# Nanobody substitutions at the interface with a PemK/MazF family toxin

The target is a type II toxin-antitoxin system PemK/MazF family toxin.

Target sequence: MNNKYELGDIVWVKNILNKQSSININHLFVIISNNGEAIPVEYFGFVVSSNLSKSKFNSKFEYNEPLNKSSSNHLIKDSIVKCDVPYNIKSSEINYKIGSVDIEDLLRFLNSYKKFLKSN

Starting nanobody, numbered sequentially along the chain: QVQLQESGGGLVQAGGSLRLSCAASGTISRFDAFGWYRQAPGKQREWVAGILFPVFTTYADFVKGRFTISRDNAKNTVFLQMNSLKPEDTAVYYCNRKIGGGGKGYPPWGKGTQVTVSS

Predicted structure:
Amino acid sequence: MNNKYELGDIVWVKNILNKQSSININHLFVIISNNGEAIPVEYFGFVVSSNLSKSKFNSKFEYNEPLNKSSSNHLIKDSIVKCDVPYNIKSSEINYKIGSVDIEDLLRFLNSYKKFLKSN
Amino acid sequence: QVQLQESGGGLVQAGGSLRLSCAASGTISRFDAFGWYRQAPGKQREWVAGILFPVFTTYADFVKGRFTISRDNAKNTVFLQMNSLKPEDTAVYYCNRKIGGGGKGYPPWGKGTQVTVSS
């Protein structure tokens, strides 16, 4: 039974359409919005990827932010968060929460997204 | 092909209000992020407001609570409610979707809608 998820939760999502490849994938996401609802039916999230070749120091990946493994986030590998490719995630697509990011990380991801929105 | 059409501009006195509309066609209604932008004569186009989901909104610092971006999914339309307008808000206003994931630029810009604020 799915529970309400909070901002900063890292969740495993099954069978969600990858916007870039147009095929369904299973992946980790950081929840960044629950649409302001008391009982959300969908969430907004950023992809968490362990492929560090996509770090933001490559200009192609300007809005990717690092997310190193920690005791609270329960990542098994240092990762990146793709802050310019938001996903709508239905509550029914979330399998389980693995951990959470701290408030400083969450604000950094949101700031990167804001920079993306402001870019020309 | 996705098309966006801006409307709702006009001439208004300082302190007045306008509501801009951005109607989207086709499947673009599935896109999560939209922005309003403006361009005054002789200046670069600048970002005004963005919306992600119906409730996650963000604004340029100069807005200072005067504008509200919103989205009506049933009408496939994004709005910009502009209150307490000032002469410096005079510009052509554009809407567009923001494409991420390493993609460059924007879909083609529309003609925009002129907002003119008289003192």

All structures and binding effects described here are computed predictions, not measurements.

## CDR2 and the target's C-terminal helix

What Thr58Val does to predicted binding is leave it about as it is. In the nanobody's CDR2 loop, Thr58 only grazes target Lys114 and Leu117, whereas valine rests against both and against Lys118. Swapping a hydroxyl for a methyl adds nonpolar contact with no evident benefit, so the starting design remains the parent sequence, the best so far and the base for the next mutant.

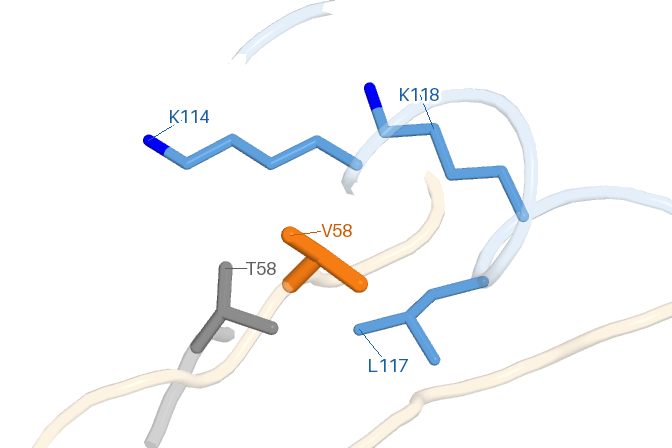
Thr58Val, with the old side chain in gray, the new one in orange, and target Lys114, Leu117 and Lys118 in blue. Only one of the repeated predictions is pictured each time, with dashes for its possible hydrogen bonds; the text goes by what most predictions agree on, which may be fewer bonds.

Modelling Phe56Lys suggests poorer binding to the target. The CDR2 phenylalanine lies against target Leu110 and Tyr113, and with lysine the nanobody cannot be placed reliably. A flexible, charged side chain is probably a poor replacement for a ring on this hydrophobic stretch of helix.

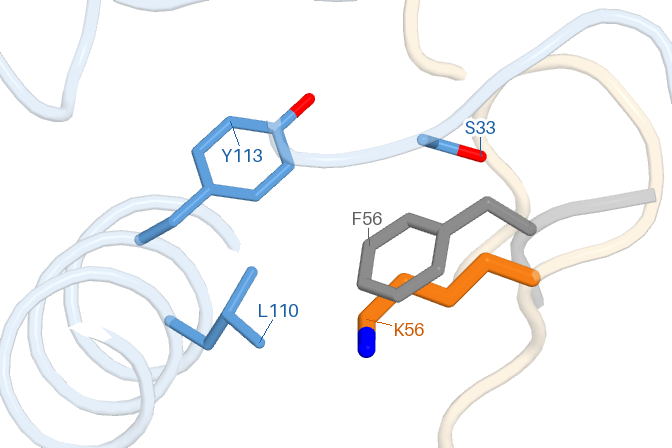
Phe56Lys beside target Ser33, Leu110 and Tyr113.

## The three CDRs along the target's strands and loops

The predicted effect of Asp32Val/Leu52Phe is a decrease in binding. Asp32 in CDR1 only brushes target Lys19, while Leu52 in CDR2 sits among target Phe44, Pro86 and Tyr113. Phenylalanine may be too bulky there, but the mutant's placement is uncertain and the two substitutions cannot be judged separately.

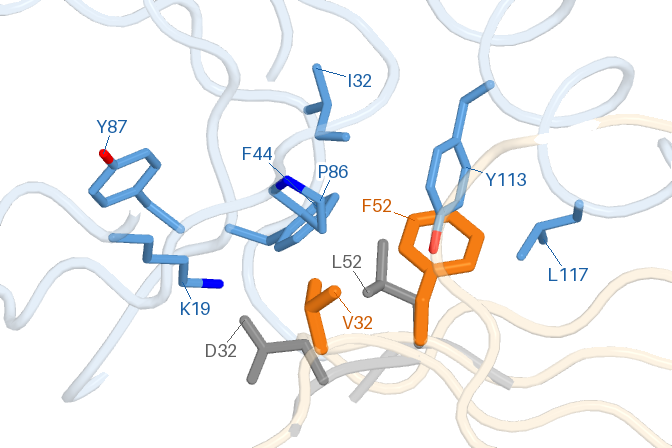
Asp32Val/Leu52Phe laid onto the parent's pose, near target Lys19, Phe44, Pro86 and Tyr113.

For the Leu52Glu/Phe53Pro/Lys98Tyr mutant, predicted affinity falls relative to the parent sequence. It puts a charge at hydrophobic position 52 and removes the neighboring ring that meets target Phe44 and Asn88. In CDR3 it also replaces Lys98, which hydrogen-bonds to target Ser119 and the backbone of Phe116. Any of these could be costly, and no dependable model of the complex tells them apart.

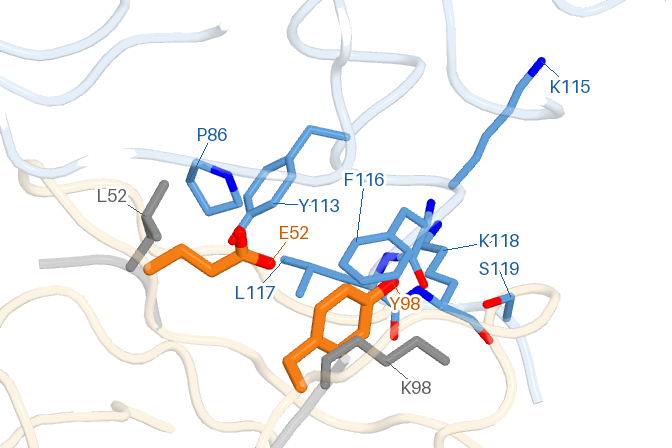
Leu52Glu and Lys98Tyr laid onto the parent's pose, with target Pro86, Tyr113, Phe116 and Ser119.

What Leu52Ile/Val55Gln/Gly101Leu does to modelled binding is weaken it. In the parent, CDR2 Val55 touches target Asn35, and the backbone of CDR3 Gly101 hydrogen-bonds to target Gln20 and Asp84. A leucine could obstruct that close backbone approach, though altered branching at 52 or the longer polar side chain at 55 may also matter. The new contacts are unresolved.

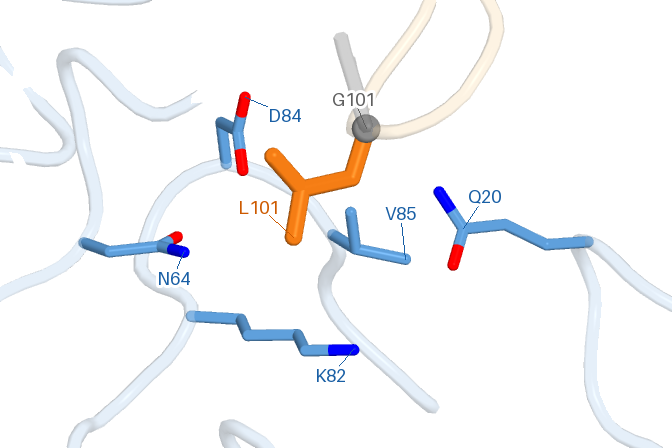
Gly101Leu laid onto the parent's pose, near target Gln20, Asp84 and Val85.

Evaluating Phe53Met/Tyr59Gly/Gly100Phe suggests poorer predicted binding. CDR2 gives up the ring against target Phe44 and a tyrosine that skims target Lys114. CDR3 gains a large side chain where Gly100 lightly meets target Asp84, Val85 and Phe116. Lost packing and crowding are both plausible, but the mutant has no well-defined bound position to support either.

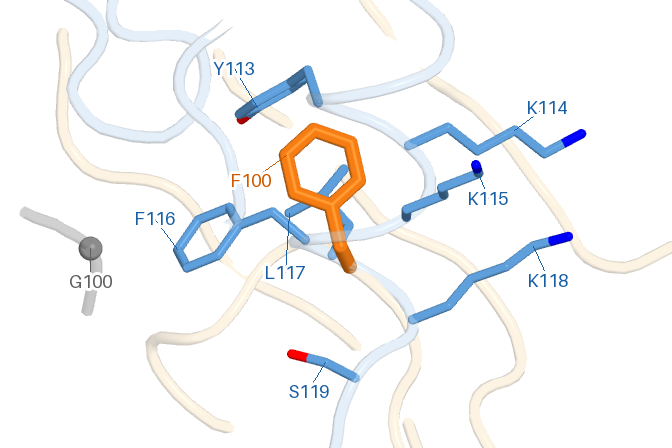
Gly100Phe laid onto the parent's pose, beside target residues Tyr113 through Ser119.

## CDR1 and the surface around target Lys19 and Asn88

The computed change in binding for Arg30Leu is a decrease. Arg30 in CDR1 makes only glancing contact with target Leu17, and the leucine mutant is not placed with confidence. So faint a contact does not explain the loss, although the arginine's charge may contribute.

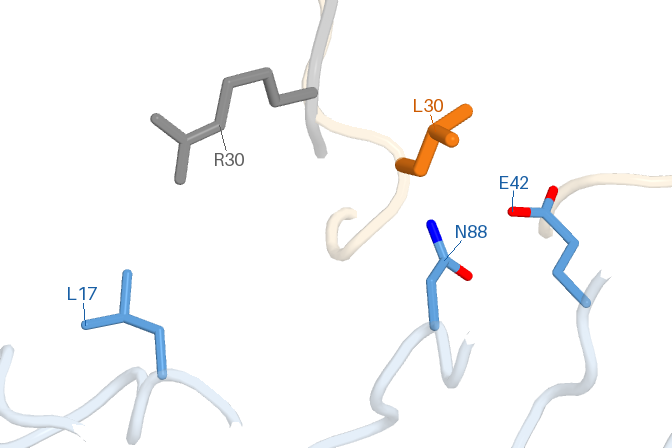
Arg30Leu laid onto the parent's pose, with target Leu17, Glu42 and Asn88.

For the Phe53Ser/Lys98Leu mutant, expected affinity drops below that of the parent sequence. Serine offers target Phe44 much less surface than the CDR2 ring does, and leucine in CDR3 has no amino group to donate hydrogen bonds near target Ser119. Either could account for the result, and the bound arrangement is too uncertain to say which.

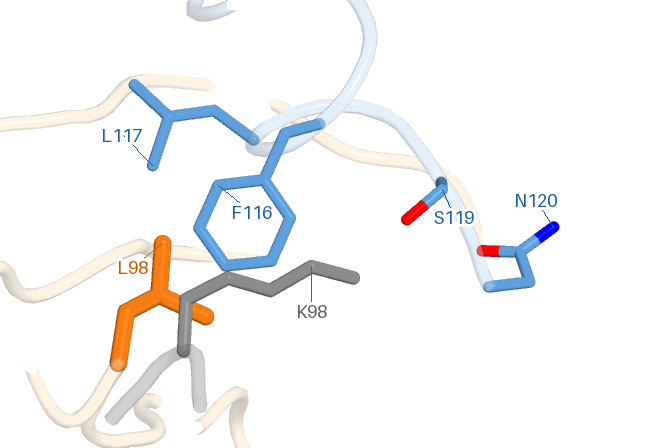
Lys98Leu laid onto the parent's pose, near target Phe116, Leu117, Ser119 and Asn120.

What Phe31Asp does to predicted binding is strengthen it. Phe31 in CDR1 has no stable partner, whereas aspartate forms a salt bridge with target Lys19, hydrogen-bonds to the backbone of target Asn88 and lies against Tyr87. Elsewhere, binder Arg30 gains a salt bridge with target Glu42, and binder Phe56 reaches target Leu117. A short carboxylate appears to suit a site offering both a positive charge and a backbone donor. This mutant becomes the parent sequence.

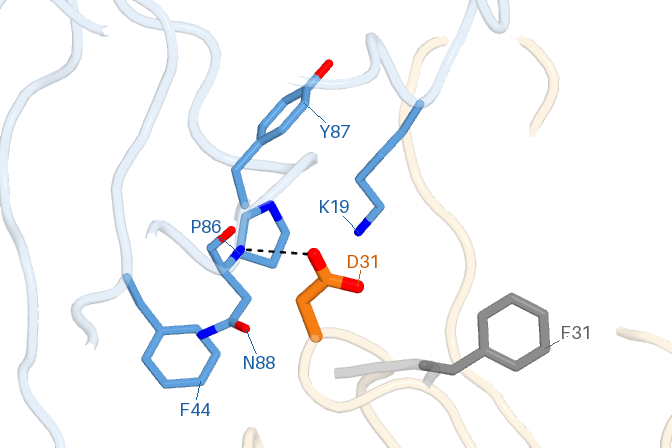
Phe31Asp, with the old binder laid onto the new pose, among target Lys19, Phe44, Tyr87 and Asn88.

## The loop edges and CDR1

Modelling Val55Asp/Thr58Val/Gly103Tyr suggests better binding, and all three substitutions are carried forward. In CDR2, position 55 trades a light touch on target Ser33 for one on Gly36, while Val58 adds target Lys118 to the Lys114 and Leu117 packing that threonine makes in this parent. Position 103 in CDR3 has no lasting contact before or after. These small differences do not clearly explain the gain, and Thr58Val alone is about neutral in the starting design, so no single substitution earns the credit.

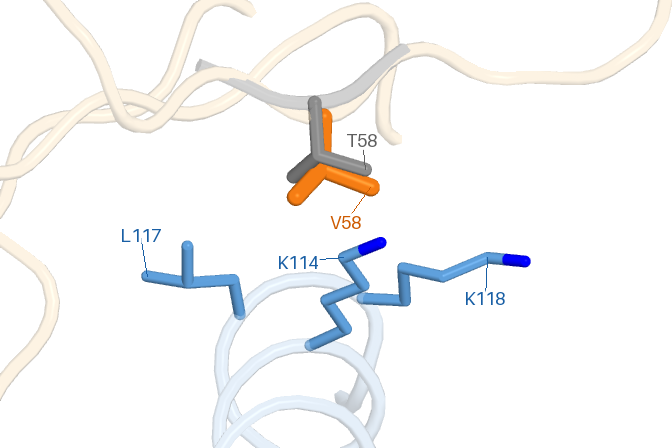
Thr58Val against target Lys114, Leu117 and Lys118.

The predicted effect of Asp31Phe/Pro54Asn/Tyr106Glu is a large decrease in binding. The nanobody shifts, and the restored Phe31 lies on target Ser33 and Phe44 without the aspartate's bonds to Lys19 and Asn88. Binder Arg30 loses target Glu42 and Asn88 as well. Neither Asn54 in CDR2 nor Glu106 in CDR3 holds a contact, whereas Tyr106 hydrogen-bonds to the backbone of target Ser119. Undoing the CDR1 network probably contributes, though it need not be the whole cause.

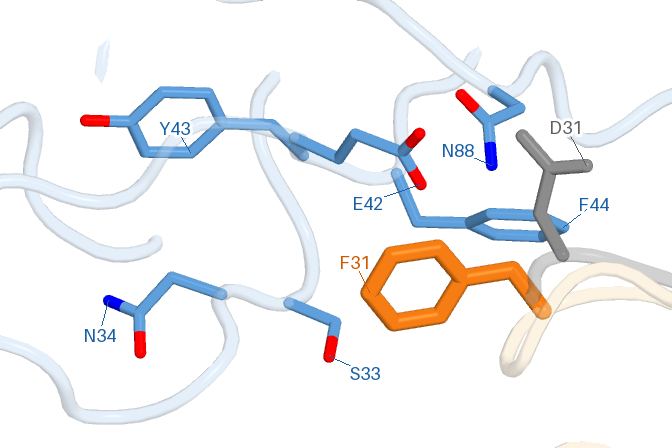
Asp31Phe, with the old binder laid onto the new pose, near target Ser33, Glu42, Phe44 and Asn88.

## CDR1 and CDR2 around target Ser33 and Phe44

For the Asp32Gln/Phe53Asn mutant, predicted affinity rises, making it the new parent sequence. Phe53 rests on target Ser33 and Phe44; asparagine keeps the Phe44 contact and hydrogen-bonds to Ser33. Binder Asp55 now bonds to that serine too, and binder Phe56 gains target Ile32 while releasing Leu117. Polar partners for the serine offer a plausible explanation. Position 32 makes no steady contact in either form, but removing its charge could help indirectly.

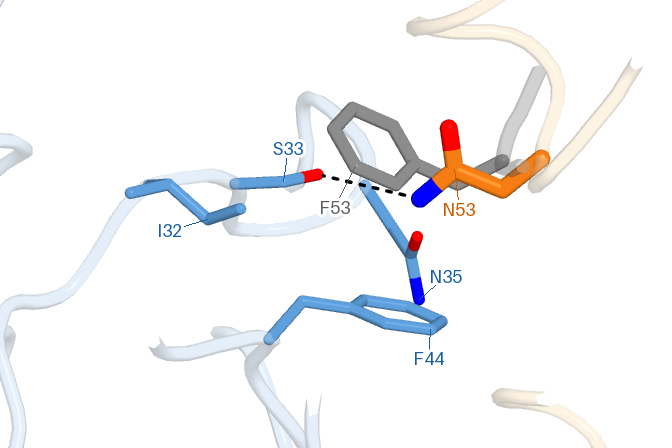
Phe53Asn with target Ile32, Ser33, Asn35 and Phe44.

What Asp31Pro does to computed binding is weaken it sharply. Proline still fits against target Phe44, Tyr87 and Asn88, but the salt bridge and backbone hydrogen bond to target Lys19 disappear, along with the bond to the Asn88 backbone. Binder Arg30 also loses target Glu42, and binder Asn53 its bond to target Ser33. Proline has neither a carboxylate nor a backbone NH, and packing alone seems insufficient at this CDR1 position.

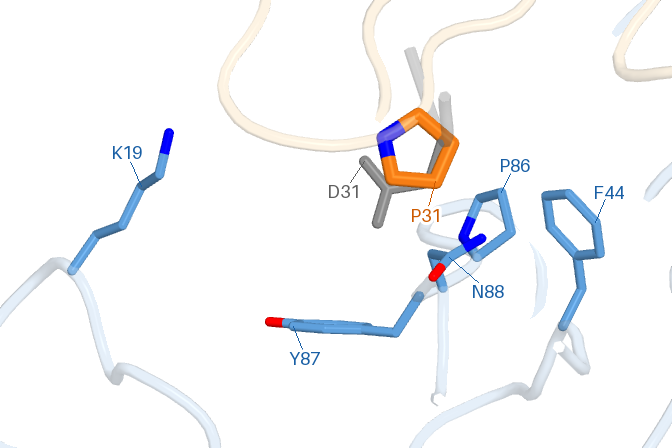
Asp31Pro among target Lys19, Phe44, Tyr87 and Asn88.

Modelling Asn53Arg/Phe56Gly/Ile99Val suggests far poorer binding. Arg53 retains a hydrogen bond to target Ser33 and contact with Phe44, and CDR3 position 99 grazes target Phe116 either way. Gly56, however, gives up all of the ring's packing against target Ile32, Ser33, Leu110, Tyr113 and Lys114, and binder Asp55 loses its hydrogen bond. The missing ring is the likeliest cause, in keeping with Phe56Lys, although this mutant does not isolate it.

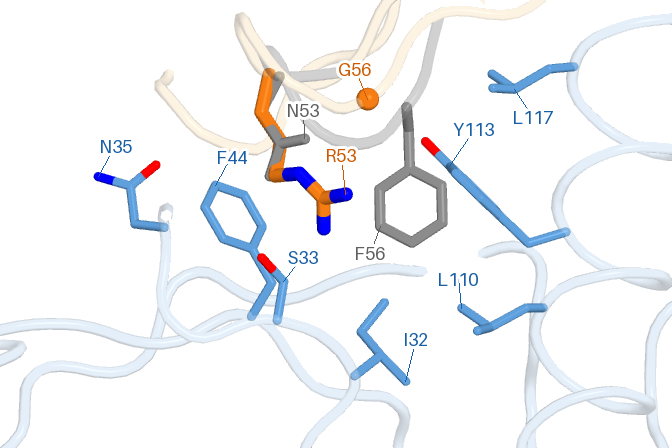
Asn53Arg and Phe56Gly near target Ile32, Ser33, Phe44, Leu110 and Tyr113.

The expected change in binding for Asp55Pro is a decrease. The CDR2 aspartate hydrogen-bonds to target Ser33, while proline merely skims Ser33 and Asn35. Binder Asn53 loses its own bond to the serine, and binder Arg30 leaves target Asn88. Both the missing acceptor and proline's constraint on the loop may be responsible.

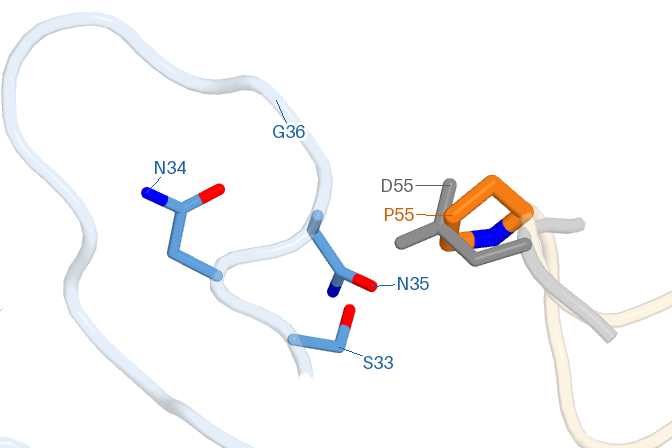
Asp55Pro beside target Ser33, Asn34, Asn35 and Gly36.

For the Leu52Met mutant, predicted affinity stays about level with the parent sequence. Methionine meets the same target residues as leucine, Phe44, Pro86 and Tyr113, although binder Asp31 loses its backbone hydrogen bond to target Lys19. The site appears to accept a flexible nonpolar side chain of similar size. The parent keeps Leu52.

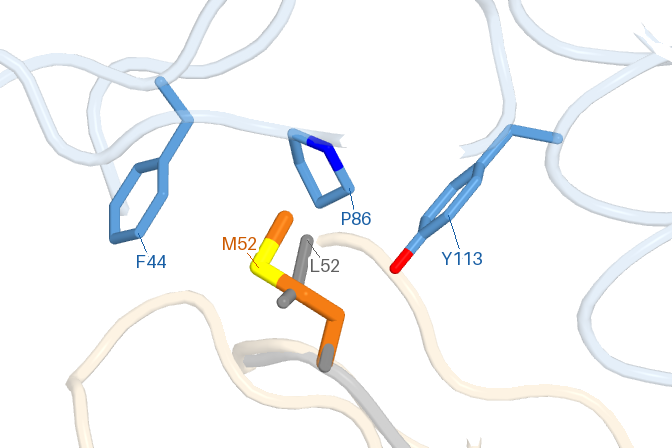
Leu52Met against target Phe44, Pro86 and Tyr113.

What Asp55Gly/Tyr106Glu does to predicted binding is weaken it. Gly55 loses the hydrogen bond to target Ser33, and Glu106 loses the tyrosine's packing on target Asn120. Binder Asn53 picks up target Asn35 and binder Phe56 exchanges target Ile32 for Leu117, while the backbone bond from binder Asp31 to target Lys19 lapses. The result agrees with a useful role for Asp55, but the CDR3 substitution may share the cost.

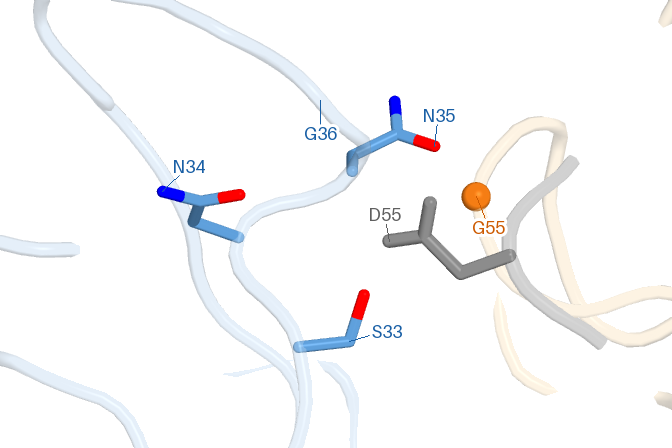
Asp55Gly alongside target Ser33, Asn34, Asn35 and Gly36.

Evaluating Leu52Ala suggests much poorer predicted binding. Alanine touches target Tyr113 and Leu117 but no longer reaches Phe44 or Pro86. Binder Pro54 gains contact with target Phe44, yet binder Arg30, Asp31 and Asn53 lose interactions with target Asn88, Lys19 and Ser33, respectively. Leucine's bulk seems both to fill the hydrophobic site and to keep the surrounding polar contacts aligned.

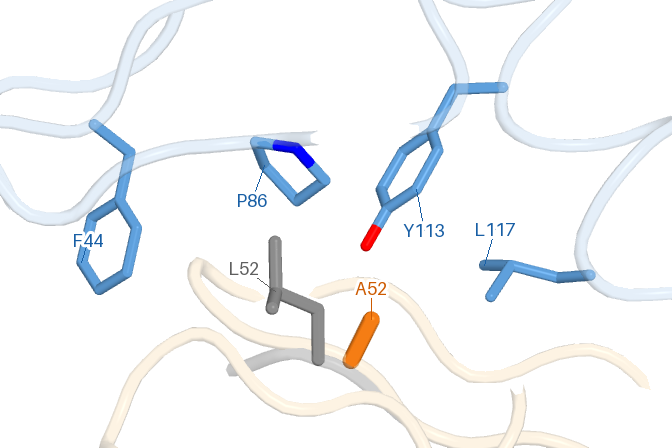
Leu52Ala with target Phe44, Pro86, Tyr113 and Leu117.

## The interface as a whole

The best design carries Phe31Asp/Asp32Gln/Phe53Asn/Val55Asp/Thr58Val/Gly103Tyr. It is predicted to bind far better than the starting nanobody, and its interface is modelled with confidence.

Final sequence: QVQLQESGGGLVQAGGSLRLSCAASGTISRDQAFGWYRQAPGKQREWVAGILNPDFTVYADFVKGRFTISRDNAKNTVFLQMNSLKPEDTAVYYCNRKIGGGYKGYPPWGKGTQVTVSS

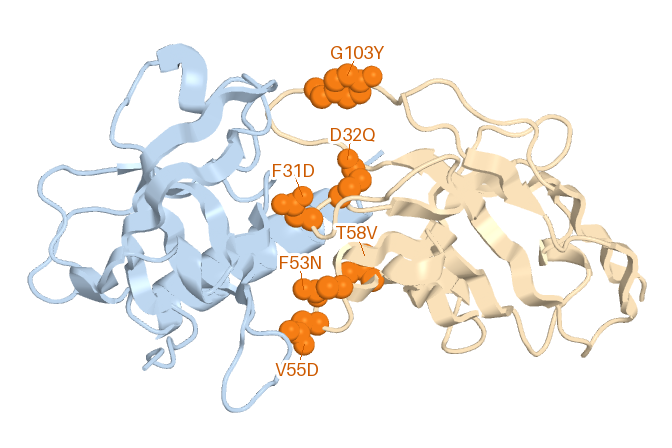
The final complex, with the target in pale blue, the binder in pale orange and the side chains that differ from the start as orange spheres.

The predictions favor a hydrophobic center in CDR2. Binder position 52 does best with a medium-sized nonpolar side chain, leucine or methionine, against target Phe44, Pro86 and Tyr113. Position 56 favors phenylalanine, spanning target Ile32 and the helix at Leu110 and Tyr113. Binder Val58 and framework Trp47 cover target Leu117 and Lys118, though valine shows no benefit alone and Trp47 is never varied.

Around that center, the predictions favor matched polar groups. The clearest case is binder Asp31, facing target Lys19 and the Asn88 backbone, with binder Arg30 paired to target Glu42. Binder Asn53 and Asp55 supply hydrogen bonds to target Ser33, although the evidence for Asn53 comes only from combined substitutions. The same caution applies to keeping Lys98, Gly101 and Tyr106 in CDR3, which meet target Ser119, the Gln20 and Asp84 pair, and Asn120, respectively. Binder Gln32 and Tyr103 have no demonstrated role of their own.

The substitutions to avoid, on these predictions, are those that shrink Leu52 to alanine, remove the Phe56 ring, replace Arg30 or Asp31 with nonpolar residues, or put proline at binder position 31 or 55.